User: The target is a putative XRE-type DNA-binding protein from Pseudomonadota: MTHDMTEFEAGSGNVYADLGDPDADTMLRKAHIAMAIEDRIQARGLTQRAAAALTGIPQPRLSALRNGRFRGISETRMLDALRALGSDVEVIVHPPRNEEGPGRMTVTFAAE

The starting nanobody, numbered sequentially, is: EVQLVESGGGLVQAGGSLRLSCVASGIRFGLFPMAWYRQPPGNERDWVATIAFEGKKYADSVKGRFTVSRDNAKNTLYLQMNSLEPEDTATYYCWDQLRKIWGQGTLVTVSS

Computed backbone of the complex, before any changes:
């Protein structure tokens, strides 16, 4: 059994916030999506050329995503790439909270 | 599957240096966020350093003495530890933040 380590966060739980990124929440969502794209490319054994053809994302841009450079690509385009790689994408909007301020936005990957 | 294996720990005198390595298997590293944590004997696991595409950040207690880096060709994350103090004694772990995977740890003991 792998030990489940509940960690005490030294930062905010968002590495981009810890690094001072003004768009930290968006960057964290994009990081998870970019990782999922790369994992699916690898699991299917796709070349960069084949992945570019399938997703419609040019090879240089796919290389940039793999290297953590995704500020210039929209979340929608990245989610479309996941769809091209075979994932269903569902958007669930919860009822308004009983709290002041804007709601939170996160991305969650279903367990396999 | 994906595993992280730390190495390079050992016994060193105060003022000495060690270089820790964390090798990923099962996938190649991208420049997705990675971190080093440490757990002193009988204490909670503390954050040490984080590296992402946008940069690096260090805990105040190690700033100026420790350097985090990585070599994507070798699929390896590094922690260079200089000017070691007895308070640096701990088991050191690498952490893949997005996949939520810990390494097994490597023990560093700094004697006075």
């Amino acid at each position: 059994m792998t030990h489940d380590m509940t960690e005490f966060e030294a930062g905010s739980g968002n590495v981009y916030a810890d690094l001072g990124d003004p768009d930290a929440d968006t960057m964290l969502r994009k990081a998870h999506i970019a990782m999922a794209i790369e994992d699916r490319i690898q699991a299917r054994g796709l070349t960069q050329r084949a992945a570019a053809a399938l997703t419609g994302i040019p090879q240089p841009r796919l290389s940039a995503l793999r290297n953590g450079r995704f500020r210039g690509i929209s979340e929608t385009r990245m989610l479309d790439a996941l769809r091209a790689l075979g994932s269903d994408v569902e958007v669930i909007v919860h009822p308004p909270r009983n709290e002041e301020g804007p709601g939170r936005m996160t991305v969650t990957f279903a367990a396999e | 599957e994906v595993q992280l294996v730390e190495s390079g720990g050992g016994l060193v005198q105060a003022g000495g240096s060690l270089r820790l390595s964390c090798v990923a298997s099962g996938i190649r590293f991208g420049l997705f966020p990675m971190a080093w944590y440490r757990q002193p004997p009988g204490n909670e696991r503390d954050w040490v350093a984080t590296i992402a595409f946008e940069g690096k950040k260090y805990a105040d207690s190690v700033k100026g003495r420790f350097t985090v880096s990585r070599d994507n060709a070798k699929n390896t994350l590094y922690l260079q530890m200089n000017s070691l103090e007895p308070e640096d004694t701990a088991t050191y772990y690498c952490w893949d933040q997005l996949r939520k995977i810990w390494g097994q740890g490597t023990l560093v003991t700094v004697s006075s």

Model: All structures and binding effects here are inferred by computation rather than observed.

User: Binder P33, in CDR1, rests on target V15 and Y16. Is P33F a predicted improvement or a regression in binding?

Model: A predicted regression. The mutant has no reliable placement, perhaps because phenylalanine is too bulky here.

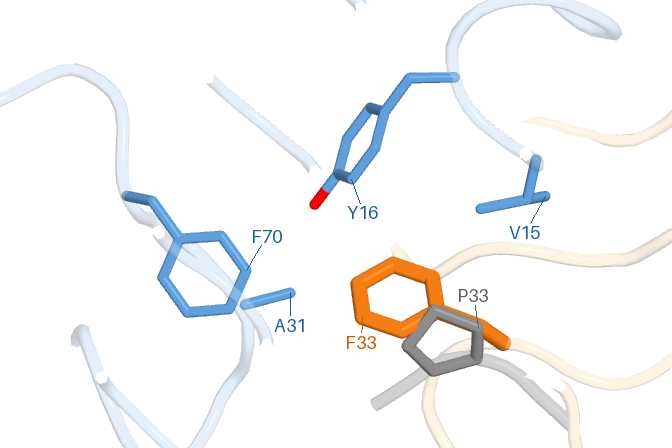
P33F near target V15 and Y16, with the old side chain gray, the new one orange and target residues blue. Throughout, dashed lines are the polar contacts of just the one model drawn; the text follows the consensus of the predictions, so the two can differ.

User: Binder L98, in CDR3, lies against target A31, H32 and M35. Does L98D show enhanced predicted affinity?

Model: No, greatly diminished. No convincing complex forms. Burying a charge against this largely nonpolar helix face is probably costly.

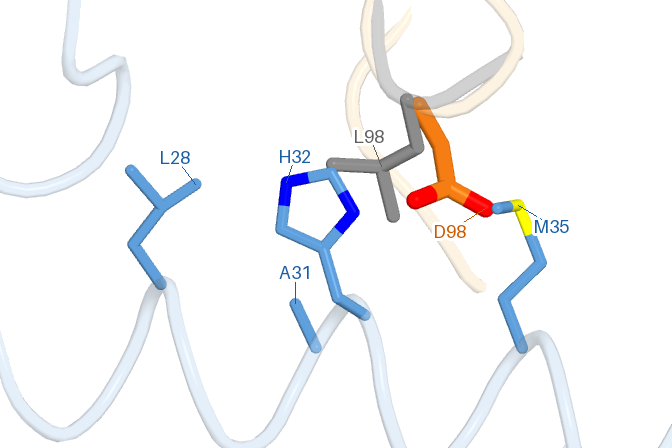
L98D, overlaid on the earlier pose, near target A31, H32 and M35.

User: Next come I27Y, where CDR1 grazes target Q42, and L98P, on that same helix face. Does predicted binding get worse or better?

Model: Much worse, most likely, and the placement is uncertain. Proline lacks leucine's reach and constrains the loop, though the tyrosine may share the blame.

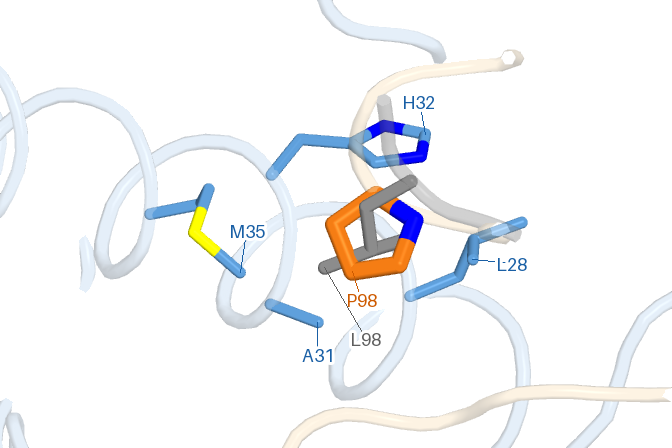
L98P near target A31, H32 and M35.

User: Binder F32 contacts target A34, M35 and F70, while binder P33 meets target V15 and Y16. Label F32I with P33I as a predicted gain, loss or neutral.

Model: A predicted gain, making this the running best. Binder I32 meets target G68, and binder I33 keeps proline's partners. Elsewhere, binder N72 gains a hydrogen bond to target N67. The branched side chains may seat CDR1 better, but neither is tested alone.

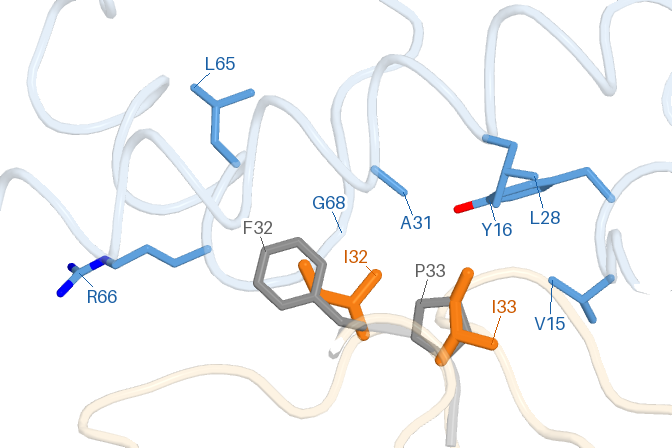
F32I and P33I near target V15, Y16 and G68.

User: I32F and I33P undo that pair, and A52P changes a CDR2 residue just brushing target V15. Is this an improvement or a regression from the running best?

Model: A predicted regression. The pose shifts: binder F32 returns to target A34 and M35, binder P33 holds only target V15, and binder P52 reaches target L19. Losing the isoleucines plausibly hurts, as might stiffening CDR2.

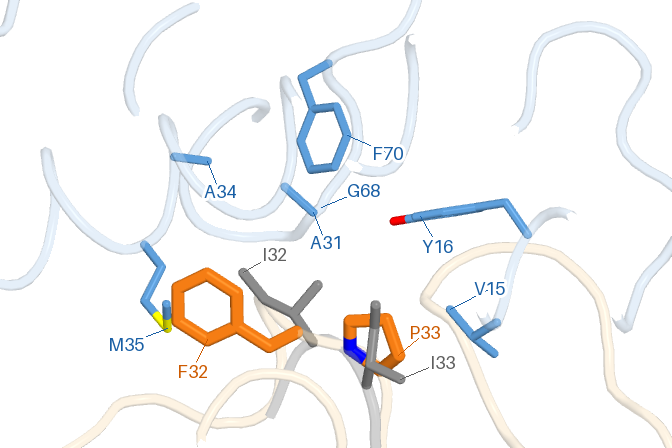
I32F and I33P near target V15, Y16, A34 and M35.

User: Binder E54 forms a salt bridge with target R71 but sits near the like-charged target D21. Does E54S, with L98M on the helix face, enhance predicted affinity?

Model: No, it is diminished. Methionine keeps leucine's partners, while serine only skims target Y16 and L19. The lost salt bridge is a plausible cause, though methionine's flexibility could also cost something.

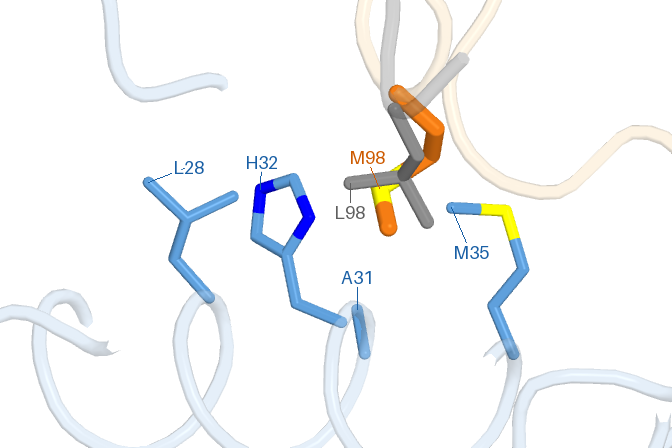
L98M near target A31, H32 and M35.

User: Binder F29 lightly touches target E38 and R66, and binder G55 and K56 graze target L19. Is predicted binding worse or better with F29L, G55D and K56R?

Model: Worse, most likely. Binder L29 gains target M35, E38, D39 and Q42, and binder D55 meets target L19, which binder R56 still only grazes. However, the pose moves, and binder I32 and F53 lose target G68 and R69 respectively. Those loop contacts may matter more than the new ones.

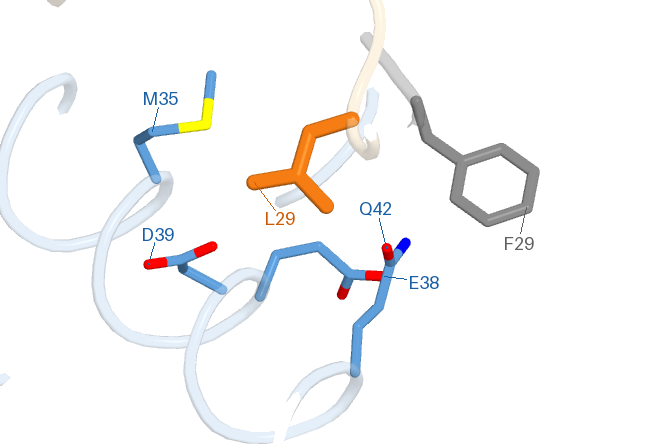
F29L near target M35, E38, D39 and Q42, with the old binder overlaid on the new pose.

User: Binder G30 brushes target R66, binder L98 covers the helix face, and binder R99 lies on target M35 and pairs with target D39. Label G30A, L98G and R99K together as gain, loss or neutral.

Model: A large predicted loss, with no dependable pose. Lysine keeps the positive charge, but glycine removes leucine's side chain entirely, making it the likeliest culprit.

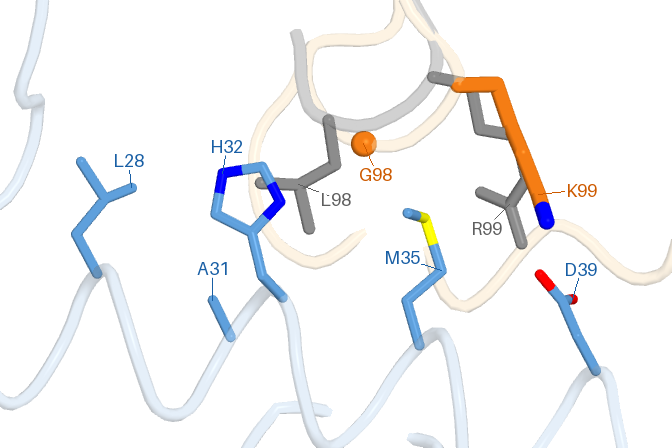
L98G and R99K, overlaid on the earlier pose, near target H32, M35 and D39.

User: G55F alters the residue skimming target L19, and L98N the one against target A31, H32 and M35. Is this an improvement or a regression?

Model: A large predicted regression, and the binder finds no settled position. Asparagine is near leucine's size but polar, suggesting that even an uncharged polar group fits poorly. Phenylalanine could also strain the CDR2 turn.

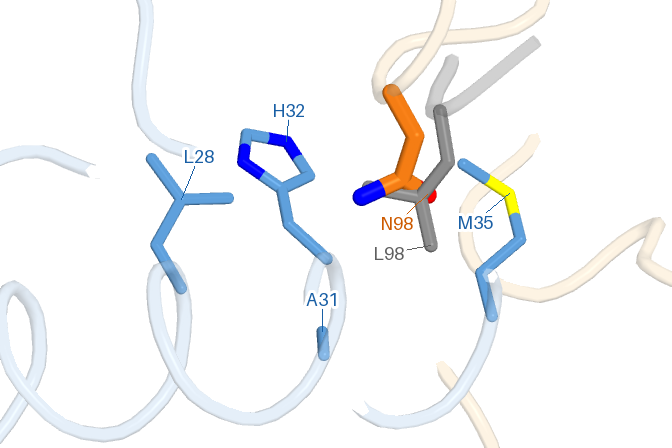
L98N near target A31, H32 and M35.

User: Binder I33 sits against target V15 and Y16. Does I33N show enhanced predicted affinity over the running best?

Model: Yes, enhanced, and it carries forward. Asparagine keeps both contacts and adds a hydrogen bond to target Y16, which probably compensates for burying a polar group. Nearby, binder F29 gains target A34.

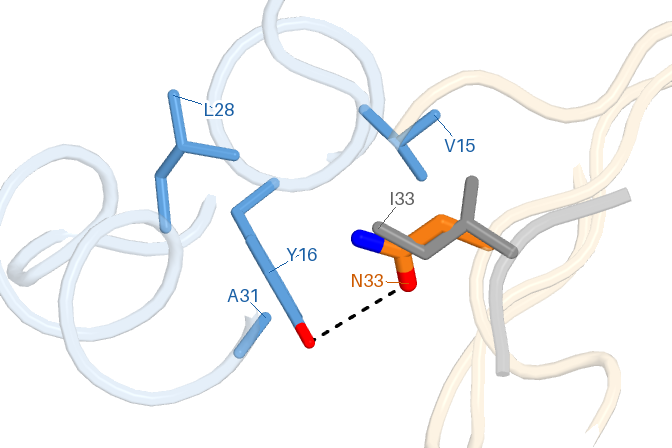
I33N near target V15 and Y16.

User: Binder F29 now lies against target A34, M35, E38 and R66. Binder I51 grazes target V15, and binder K57 hydrogen-bonds to the backbone of target D18. Is predicted binding worse or better with F29M, I51Y and K57F?

Model: Much worse, most likely, with no trustworthy pose. Phenylalanine cannot make lysine's hydrogen bond, position 29 loses its ring, and tyrosine may crowd CDR2. These effects cannot be separated.

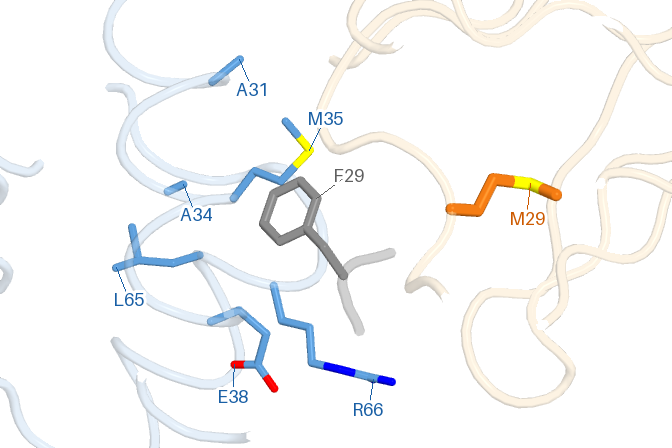
F29M, overlaid on the earlier pose, near target A34, M35, E38 and R66.

User: F29L alone replaces that same ring against target A34, M35, E38 and R66. Is it a gain, a loss or neutral?

Model: A predicted loss. Leucine retains only target M35 and R66, and binder Q97 loses a hydrogen bond to the backbone of target V15. A ring seems to span this patch better.

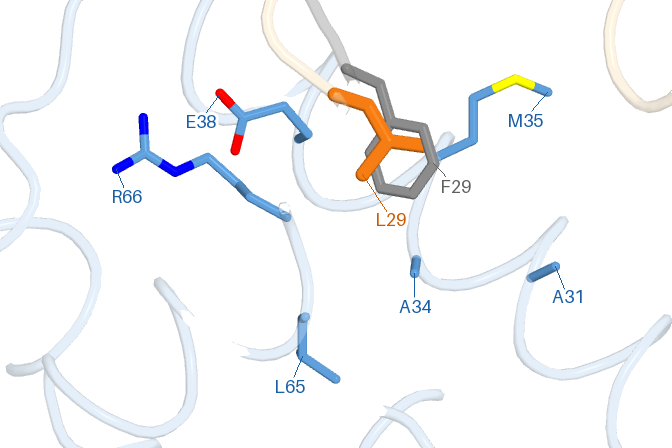
F29L near target A34, M35, E38 and R66.

User: Binder N33 touches target V15 and hydrogen-bonds to target Y16, binder K56 brushes target L19, and binder W95 has no consistent contact. Is N33I with K56T and W95Y an improvement or a regression?

Model: A predicted improvement, and the new running best. Binder I33 keeps the packing without the hydrogen bond, while binder T56 and Y95 make little or no contact. The pose shifts, bringing binder I32 onto target A34 and M35 in place of binder F29, and restoring the salt bridge from binder R99 to target D39. Since asparagine beat isoleucine earlier, the other replacements may help indirectly, though their own contacts do not show how.

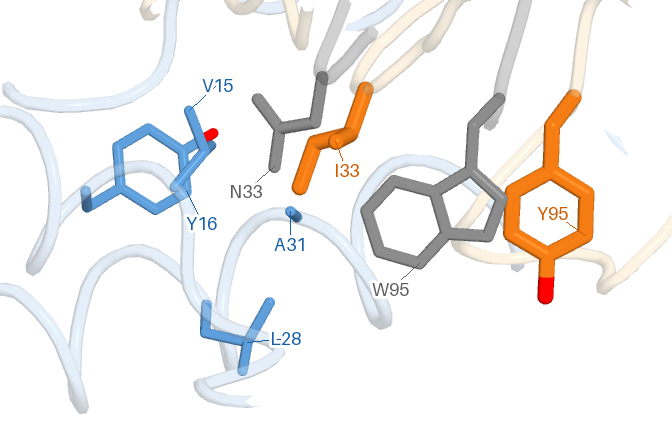
N33I and W95Y, with target V15, Y16, L28 and A31.

User: Binder I27 skims target Q42, binder E54 touches target Y16 and pairs with target R71, and binder L98 still covers the helix face. Do I27S, E54R and L98V enhance predicted affinity?

Model: No, it is greatly diminished, and no credible pose emerges. Arginine would face the like charge of target R71, and valine may be too short to fill leucine's place.

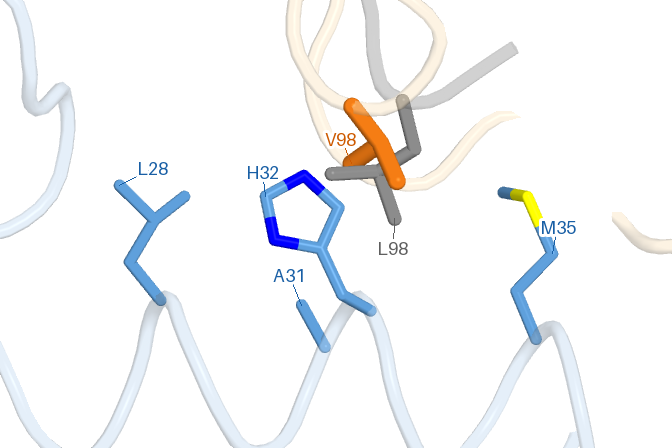
L98V near target A31, H32 and M35.

User: Binder F29 now just grazes target E38, binder L31 brushes target R66, and binder A52 rests on target Y16. Is predicted binding worse or better with F29I, L31S and A52L?

Model: Worse, most likely. Binder S31 makes a backbone hydrogen bond with target R66 and binder L52 adds target L19, but binder I29 has no lasting contact. The pose changes and binder I32 loses target A34, M35 and G68, which may outweigh the additions.

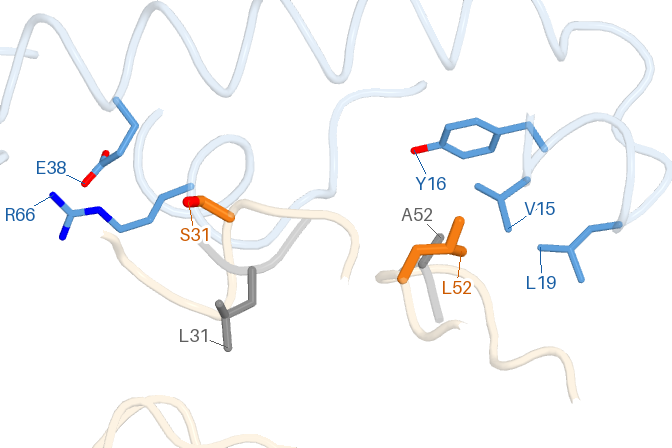
A52L and L31S near target Y16, L19 and R66.

User: Binder A52 meets target Y16, and binder F53 lies along target G68 and R69. Label A52I with F53L as gain, loss or neutral.

Model: Neutral in the predictions, so the running best stands. Binder I52 spans target V15, Y16 and L19, while binder L53 keeps only target R69. Better nonpolar coverage at one position may offset a loss at the other.

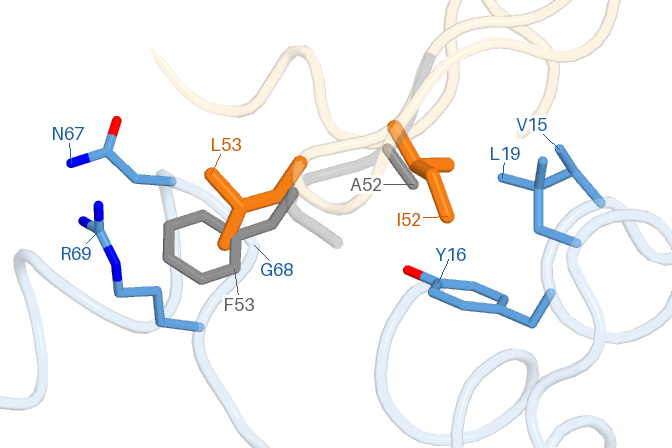
F53L and A52I near target V15, Y16, L19, G68 and R69.

User: Now A52I, beside target Y16, comes with L31F, where the leucine skims target R66. Is this an improvement or a regression?

Model: A predicted improvement, and both carry forward. Binder I52 again covers target V15, Y16 and L19, while binder F31 only brushes target R66, N67 and G68. Filling the nonpolar patch is the likelier explanation, although A52I is never tested alone.

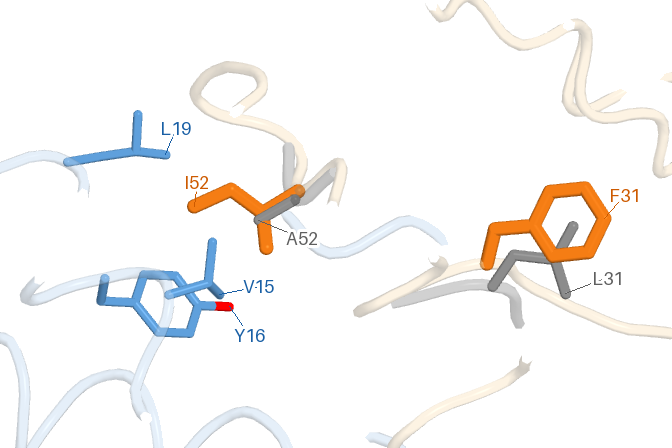
A52I and L31F, with target V15, Y16 and L19.

User: Binder F29 grazes target Q42 and R66, binder F31 skims target R66 through G68, and binder F53 rests on target G68 and R69. Do F29Y, F31R and F53V enhance predicted affinity?

Model: Yes, they enhance it and are kept. Binder Y29 lies against target E38 and R66 and hydrogen-bonds to the latter, as does the backbone of binder G30. Binder V53 keeps both loop contacts, while binder R31 has no stable partner. A ring bearing a hydroxyl plausibly suits this charged patch, but the credit cannot be divided.

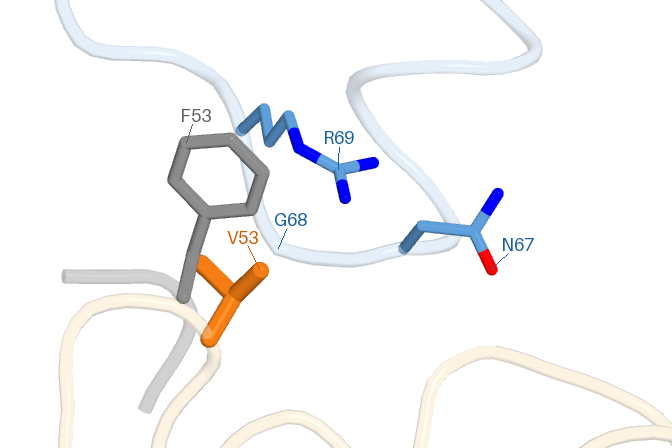
F53V near target N67, G68 and R69.

User: Which design is best overall, and what does this target want?

Model: That last mutant is best, with a confidently modelled interface and far better predicted binding than the start. It carries F29Y, L31R, F32I, P33I, A52I, F53V, K56T and W95Y: EVQLVESGGGLVQAGGSLRLSCVASGIRYGRIIMAWYRQPPGNERDWVATIIVEGTKYADSVKGRFTVSRDNAKNTLYLQMNSLEPEDTATYYCYDQLRKIWGQGTLVTVSS

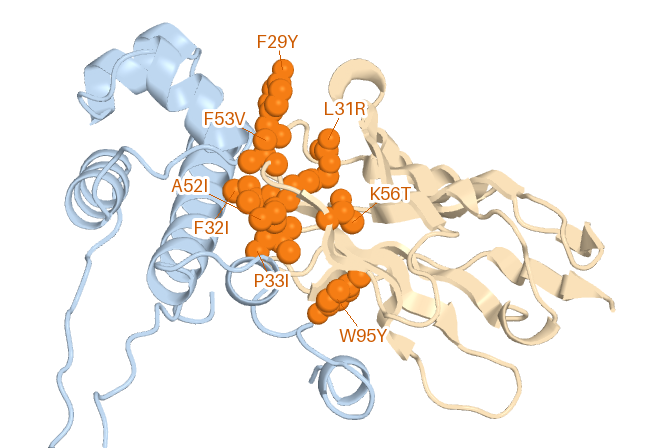
The final complex, with the target pale blue, the binder pale orange and side chains that differ from the start as orange spheres.

The predictions favor leucine at binder position 98, against target A31, H32 and M35. Only methionine also preserves a pose there, and every mutant with a polar or shorter replacement fares far worse, though only aspartate is tested alone.

They also favor branched nonpolar side chains on the binder: I32 against target A31, A34, M35, G68 and F70, and I33 and I52 around the patch formed by target V15, Y16 and L19. Position 33 also accepts asparagine, which can hydrogen-bond. Valine or phenylalanine at binder position 53 covers target G68 and R69.

Around that core, the favored design keeps an aromatic ring at binder position 29 beside target E38 and R66, and binder K57 against target D18 and L19. It pairs binder E54 with target R71 and binder R99 with target D39. The predictions argue against phenylalanine at binder position 33, leucine at 29, removing the negative charge at 54, and trading central packing for extra contacts elsewhere.